User: The target, a DUF7668 domain-containing protein from Flammeovirga sp. SJP92, is: MLMIKEVNTHNLKVVVLHIINTLSQLKFKELLDNLEYDEYYNWTPELLENVISNYGFPEESLGEYRISSISDYNEKIISDNIIDHEDGTYSLDFEVPLNGEMSDLTISIEIRKSDNSYKIVLGNIRVM

The starting design, a 64-residue minibinder, is: GLKDKIRELIEIAREKGLNQAEALLQVNEGRAGYVSVDRVYYNVKKYTNDKEILDILEEARREQ

Modelled complex:
Amino acid sequence: MLMIKEVNTHNLKVVVLHIINTLSQLKFKELLDNLEYDEYYNWTPELLENVISNYGFPEESLGEYRISSISDYNEKIISDNIIDHEDGTYSLDFEVPLNGEMSDLTISIEIRKSDNSYKIVLGNIRVM
Amino acid sequence: GLKDKIRELIEIAREKGLNQAEALLQVNEGRAGYVSVDRVYYNVKKYTNDKEILDILEEARREQ
Repeated sequence: MLMIKEVNTHNLKVVVLHIINTLSQLKFKELLDNLEYDEYYNWTPELLENVISNYGFPEESLGEYRISSISDYNEKIISDNIIDHEDGTYSLDFEVPLNGEMSDLTISIEIRKSDNSYKIVLGNIRVM
Repeated sequence: GLKDKIRELIEIAREKGLNQAEALLQVNEGRAGYVSVDRVYYNVKKYTNDKEILDILEEARREQ
């Protein structure tokens, strides 16, 4: 289960890179097996793949989208976009690279206090 | 317009608890000007057979 000891920019960067690079390897089931997710969306490996590959629902000739691997993520973007809800939870929205270029496809995660650490919860995926 | 129809479909899916269809539709809300109605229909149909949703999409296909 994906967890962090402290909510800080560095730990969140590690989380963001892990999610992006797991998805870039098409390891949808592995991600969902190791990550809590908002039961509202009822994520499955197939839904997760389809949401990403149909980004923007392009004309038939444009093909399918795939999340690209990355080696780093801008910590300032993370620090600027984290929201402290002041009840033991935080949110972070982050954009992901598609087909080799950073895109407006955005993954939302929630960071929830759990005992002496924080668990990472997958929320929504959408264009912001 | 298609953006307004996608927004309407998201609300219908939410009200009916069709959560996977809702997730798929939300990806398109921000990009409605670049979206193929046929691709929306095809992919939403994988996650719901709700007649209200599919009829709205079929109507949109005829208008496009």

Where do they meet?

Expert: The target's site runs from a loop bearing Tyr40 to Trp43, along a helix spanning Leu47 to Tyr55, into a loop with Phe57 and Pro58. Asn124, Arg126 and Val127 lie alongside. The binder faces it with its second and third helices and the loop between them. Every structure and outcome here comes from prediction, with no experiment to confirm it.

User: Would Asn28Leu, in the binder's second helix, be preferred over the starting design?

Expert: No, neither is predicted to bind better. Asn28 lies against the target's Phe57 and hydrogen bonds to its backbone. Leucine's side chain cannot make that bond, but the variant has no reliable pose, so its contacts are unknown. The starting design remains the current lead.

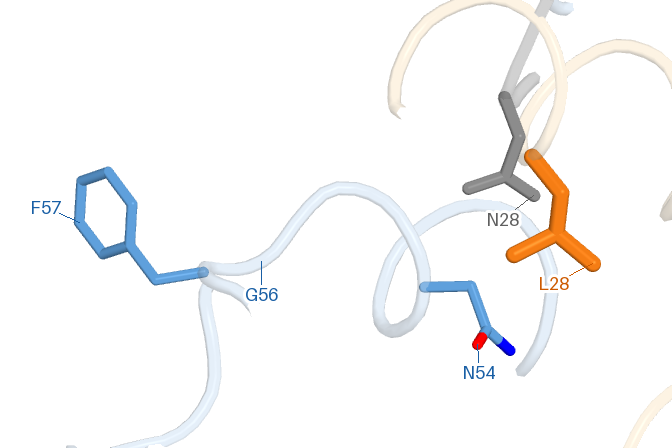
Asn28Leu near the target's Asn54, Gly56 and Phe57, with the old side chain gray, the new one orange and target residues blue. These views use one predicted model apiece and draw its polar contacts as dashes; only those that persist from model to model count as bonds in the text.

User: Does Asn19Gly+Asn49Asp leave binding unchanged?

Expert: No, predicted binding rises sharply, and this becomes the current lead. In the second helix, Asn19 rests on the target's Tyr40 and Tyr41 and bonds to the Tyr40 backbone, whereas glycine only grazes them. Binder loop position 49 has no steady contact either way. The binder's Ala23 gains the target's Trp43, its Leu24 and Asn28 leave Phe57, and its Arg31 shifts its bond from Tyr55's side chain to the backbone. The binder may be settling differently, but neither swap can be credited alone.

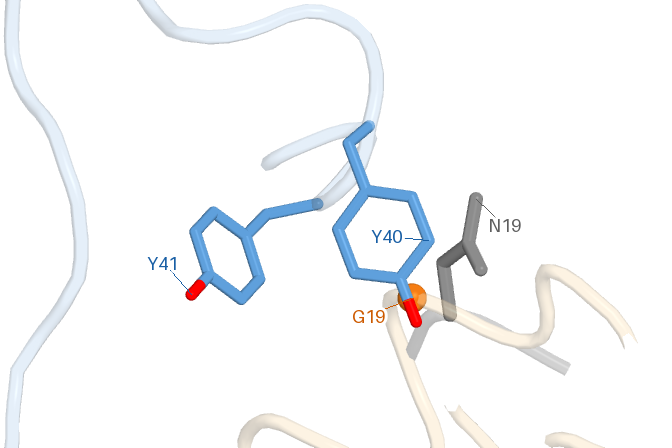
Asn19Gly beside the target's Tyr40 and Tyr41.

User: Is Glu22Ile, in the second helix, harmful or helpful?

Expert: Very harmful, by the prediction. Glu22 both leans on the target's Tyr40 and hydrogen bonds to it. Isoleucine keeps only the packing, which suggests that this tyrosine needs a polar partner.

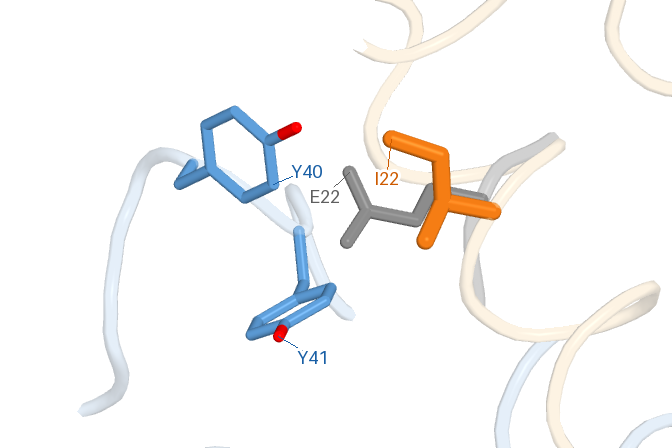
Glu22Ile with the target's Tyr40 and Tyr41.

User: Would Asn43Gln, in the third helix, be preferred over the current lead?

Expert: No, the lead is expected to bind better. Asn43 hydrogen bonds to the target's Asn54, while glutamine, one carbon longer, merely rests against it. The binder's Arg31 also trades its Tyr55 backbone bond for one to the side chain and a salt bridge with the target's Asp104. The shorter amide probably has the right reach.

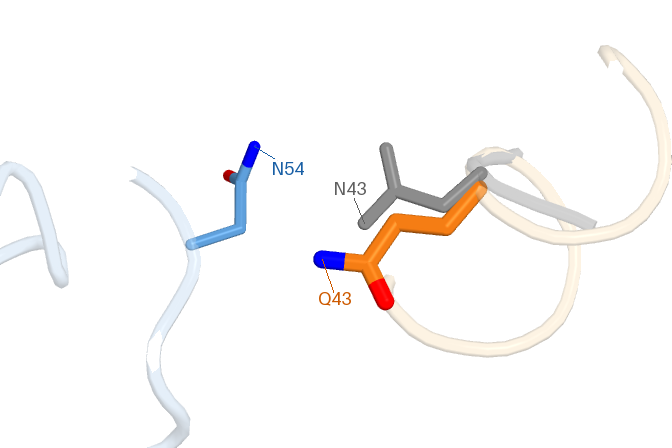
Asn43Gln next to the target's Asn54.

User: Does Gly19Asn+Tyr34Arg leave binding unchanged?

Expert: No, computed binding drops steeply. In the lead, Gly19 brushes the target's Tyr40 and Tyr41, and Tyr34, in the binder's connecting loop, brushes Gly56, Phe57 and Pro58. The variant restores the original asparagine and adds a positive charge, but its pose is too uncertain to interpret, and either swap could be responsible.

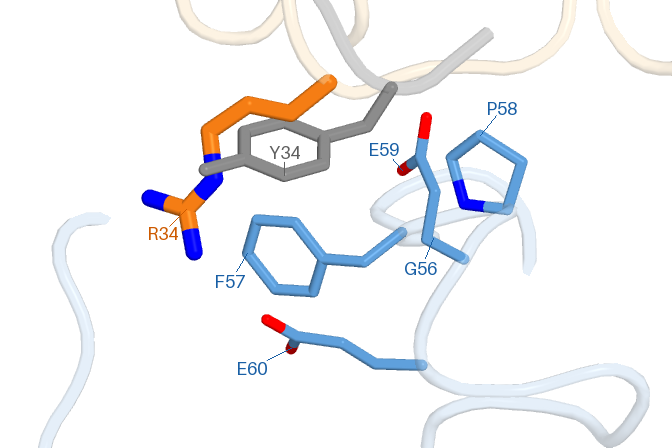
Tyr34Arg near the target's Gly56, Phe57, Pro58, Glu59 and Glu60.

User: Is Tyr34Phe harmful or helpful?

Expert: Apparently neither, in the model. Tyrosine skims the target's Gly56 to Pro58, and phenylalanine just as lightly skims Phe57, Pro58 and Glu60. The hydroxyl seems to contribute little, and the lead keeps Tyr34.

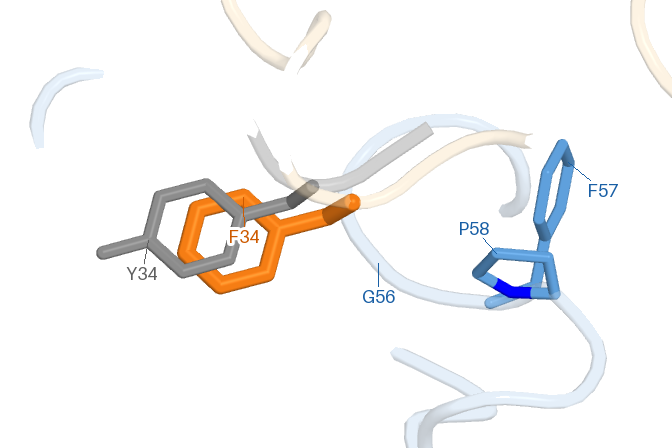
Tyr34Phe with the target's Gly56, Phe57 and Pro58.

User: Would Asn28Arg be preferred over the current lead?

Expert: No, the lead is predicted to bind far better. Asn28 now only just reaches the target's Asn54. A long, charged side chain may be hard to accommodate there, though the variant yields no dependable pose to check that against.

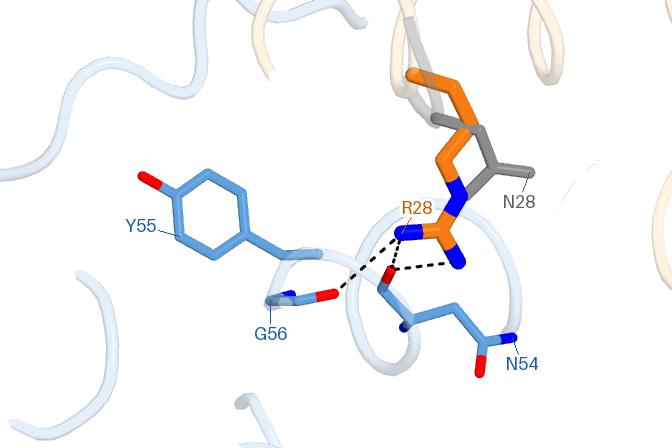
Asn28Arg near the target's Asn54, Tyr55 and Gly56.

User: Does Arg14Met, in the first helix, leave binding unchanged?

Expert: No, modelled binding goes down. Both side chains hardly touch the target's Tyr40, so direct contacts do not explain it. Elsewhere, the binder's Val27 gains packing on the target's Tyr55, while its Gln26 loses a hydrogen bond to Asn124, hinting at an indirect effect.

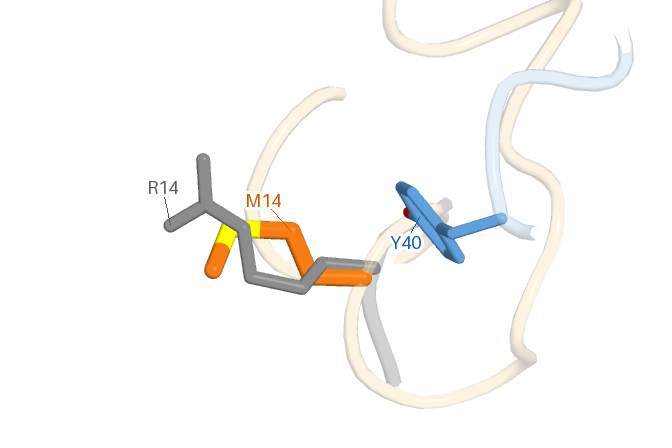
Arg14Met and the target's Tyr40.

User: Is Glu22Lys+Arg39His harmful or helpful?

Expert: Strongly harmful, as computed. In the lead, Glu22 bonds to the target's Tyr40, while Arg39, in the third helix, bonds to Asn54 and lies on Phe57. Lysine reverses the first residue's charge, and histidine shortens the second's reach. Either could hurt, and no trustworthy pose emerges to show what happens.

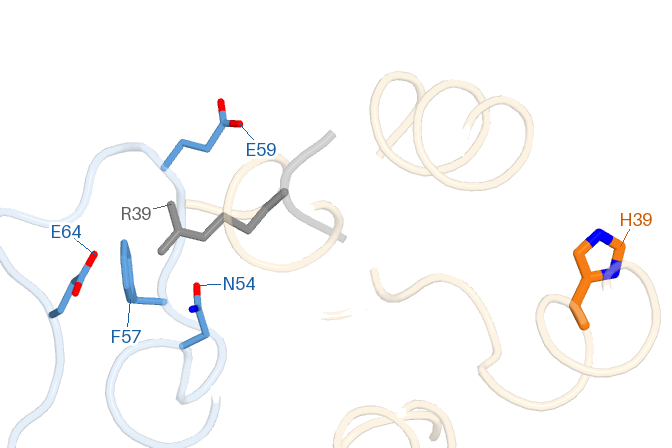
Arg39His, with the variant laid onto the earlier design's pose, near the target's Asn54, Phe57, Glu59 and Glu64.

User: Would Asn28Leu be preferred now that the lead carries Gly19 and Asp49?

Expert: Yes, it is predicted to bind better and becomes the current lead. Leucine packs against the target's Asn54, which asparagine scarcely reaches. The binder's Tyr34 also gains packing on Phe57 as its Arg39 loses it. The same swap makes no difference in the starting design, perhaps because there it sacrifices a backbone hydrogen bond that this lead already lacks.

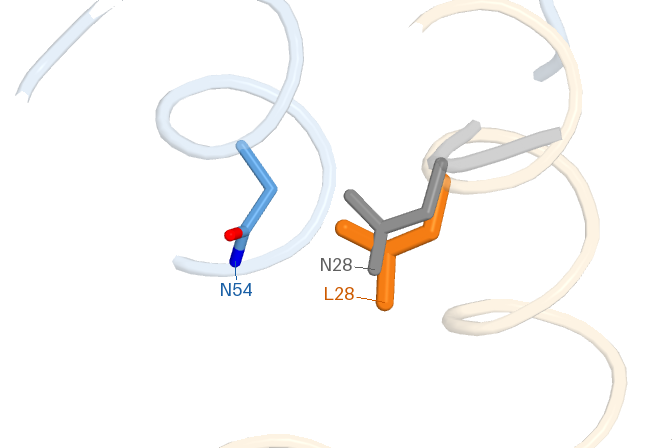
Asn28Leu beside the target's Asn54.

User: Does Arg31Trp, in the second helix, leave binding unchanged?

Expert: No, expected binding falls a long way. Arg31 bonds to the backbone of the target's Tyr55 and lies along Tyr55, Phe57 and Val127. Tryptophan packs on Tyr55 and Gly56 without that bond. A rigid ring seems a poor substitute for a flexible chain tipped with hydrogen bond donors.

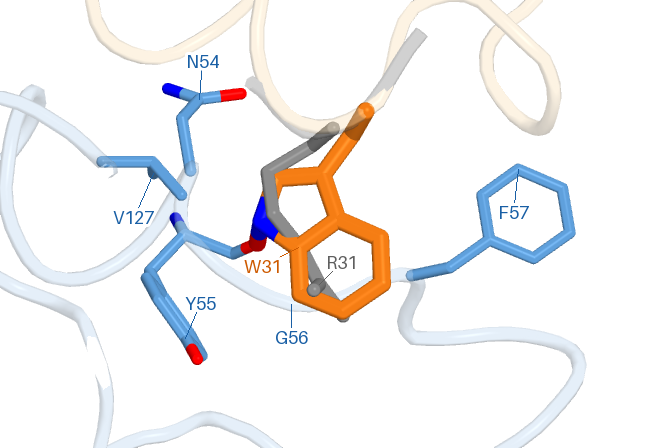
Arg31Trp among the target's Asn54, Tyr55, Gly56, Phe57 and Val127.

User: Is Ser36Phe, in the connecting loop, harmful or helpful?

Expert: Neither, the prediction suggests. Serine has only glancing contact with the target's Glu59, and phenylalanine finds no steady partner. The position probably lies at the edge of the interface, and the lead keeps Ser36.

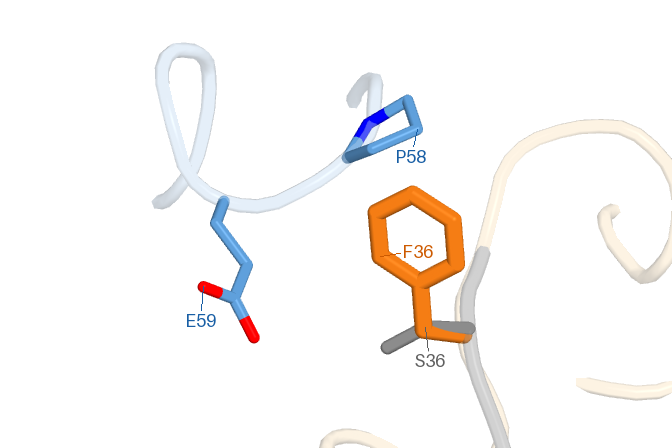
Ser36Phe near the target's Pro58 and Glu59.

User: Would Leu28Lys+Ser36Asn be preferred over the current lead?

Expert: No, the lead is modelled to bind much better. Lysine gives up leucine's packing on the target's Asn54 and just grazes Gly56, while position 36 exchanges a faint contact with Glu59 for one with Arg126. The binder's Gln26 and Arg31 lose their bonds to Asn124 and the Tyr55 backbone. Given the arginine result at 28, lysine is the likelier cause, though it is not tested alone.

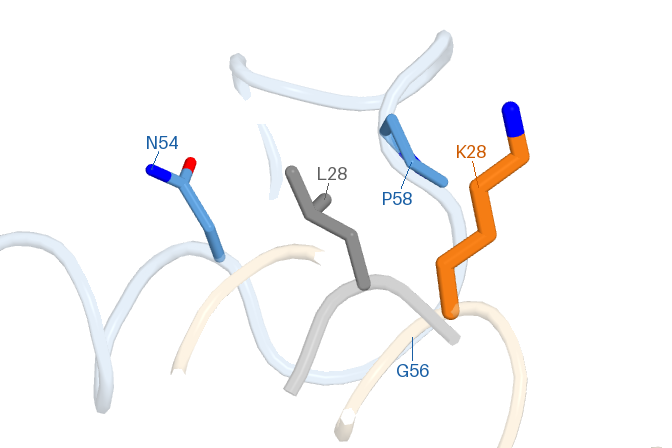
Leu28Lys with the target's Asn54, Gly56 and Pro58.

User: Does Gly30Ser, in the second helix, leave binding unchanged?

Expert: No, predicted binding climbs substantially, making this the current lead. Serine packs on the target's Val127, which glycine hardly reaches. The binder's Leu24 gains the target's Asn50, its Gln26 gains Arg126, its Arg31 moves from Val127 to Pro58, and its Tyr34 leaves Phe57. The small side chain plausibly fills a gap, and may also steady the helix, since glycine is so flexible.

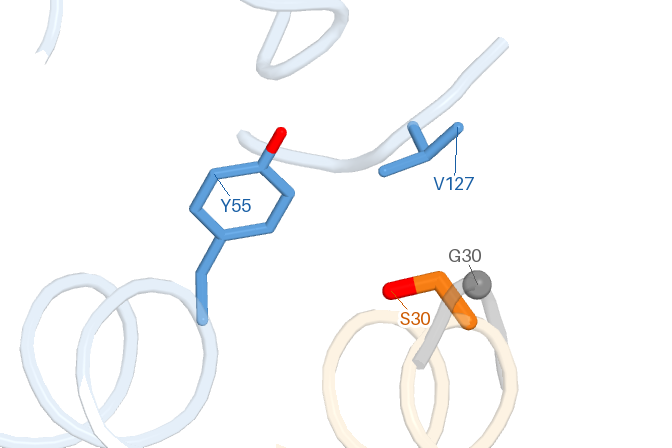
Gly30Ser beside the target's Tyr55 and Val127.

User: Is Gln20Leu, in the same helix, harmful or helpful?

Expert: Severely harmful, according to the model. Gln20 packs on the target's Asn42 and Leu47 and hydrogen bonds to the Asn42 backbone. Leucine has no polar group for that bond, which is a likely cause, although the variant cannot be placed with confidence.

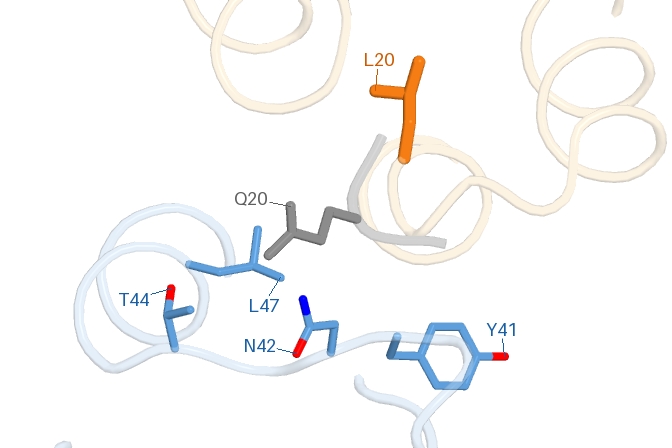
Gln20Leu, with the variant laid onto the earlier design's pose, near the target's Tyr41, Asn42, Thr44 and Leu47.

User: Would Leu28Met be preferred over the current lead?

Expert: No, the lead is expected to bind better. Methionine still packs on the target's Asn54, but the binder's Asn43 loses its bond to that residue, and its Arg39 loses one to the Phe57 backbone. Binder Arg31 leaves Pro58 and bonds to the Gly56 backbone. The longer chain seems to disturb its neighbors.

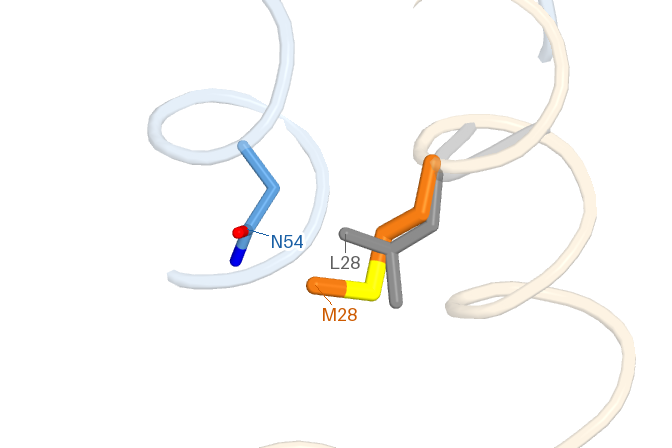
Leu28Met against the target's Asn54.

User: Does Leu28Phe leave binding unchanged?

Expert: No, computed binding decreases. The ring also keeps the contact with the target's Asn54, but the binder's Arg31, Tyr34 and Val35 all lose their packing on Pro58. Its bulk may hold that target loop away, so Leu28 stays.

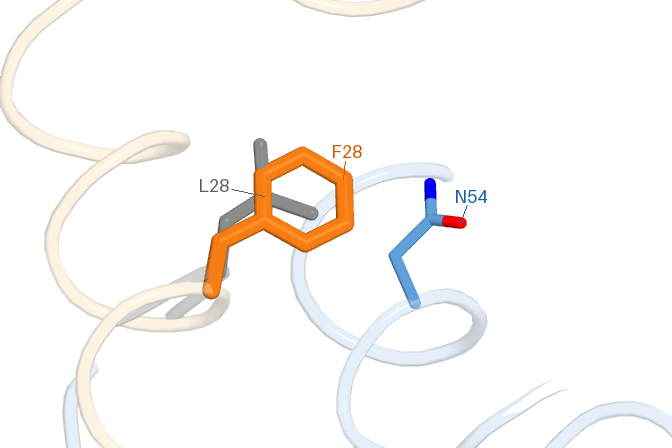
Leu28Phe against the target's Asn54.

User: Which design comes out best overall?

Expert: The one carrying Asn19Gly+Asn28Leu+Gly30Ser+Asn49Asp, which has a confidently modelled interface and is predicted to bind far better than the start: GLKDKIRELIEIAREKGLGQAEALLQVLESRAGYVSVDRVYYNVKKYTDDKEILDILEEARREQ

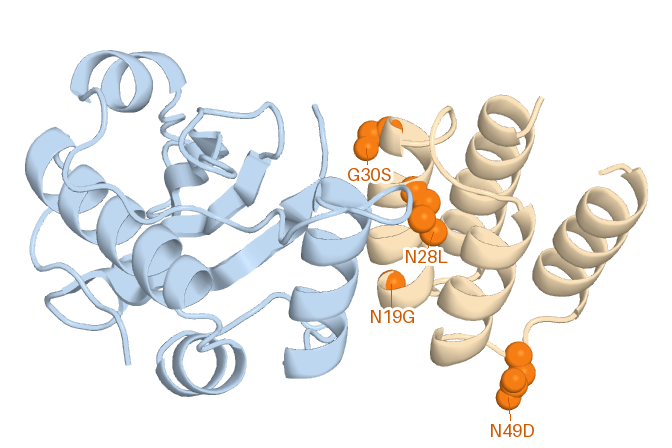
The whole final complex, with the target pale blue, the binder pale orange and side chains that differ from the start as orange spheres.

User: What does this target want from a binder?

Expert: The predictions favor polar side chains of the right reach: binder Gln20 for the target's Asn42 backbone, Glu22 for Tyr40, Arg31 for Tyr55 and Asn43 for Asn54. Binder Gln26, Arg39 and Tyr47 add bonds to the target's Asn124, Asn54 and Asn50, respectively, while Ala23, Leu24 and Val27 cover Trp43 and the target's helix. None of those six is tested alone.

They also favor modestly sized packing residues, with leucine at binder position 28 against the target's Asn54 and serine at 30 against Val127. Gly19 and Asp49 are supported only as a pair, and positions 34 and 36 tolerate phenylalanine without gain. They disfavor hydrophobic replacements at binder positions 14, 20, 22 and 31, a longer amide at 43, and long, bulky or positively charged side chains at 28.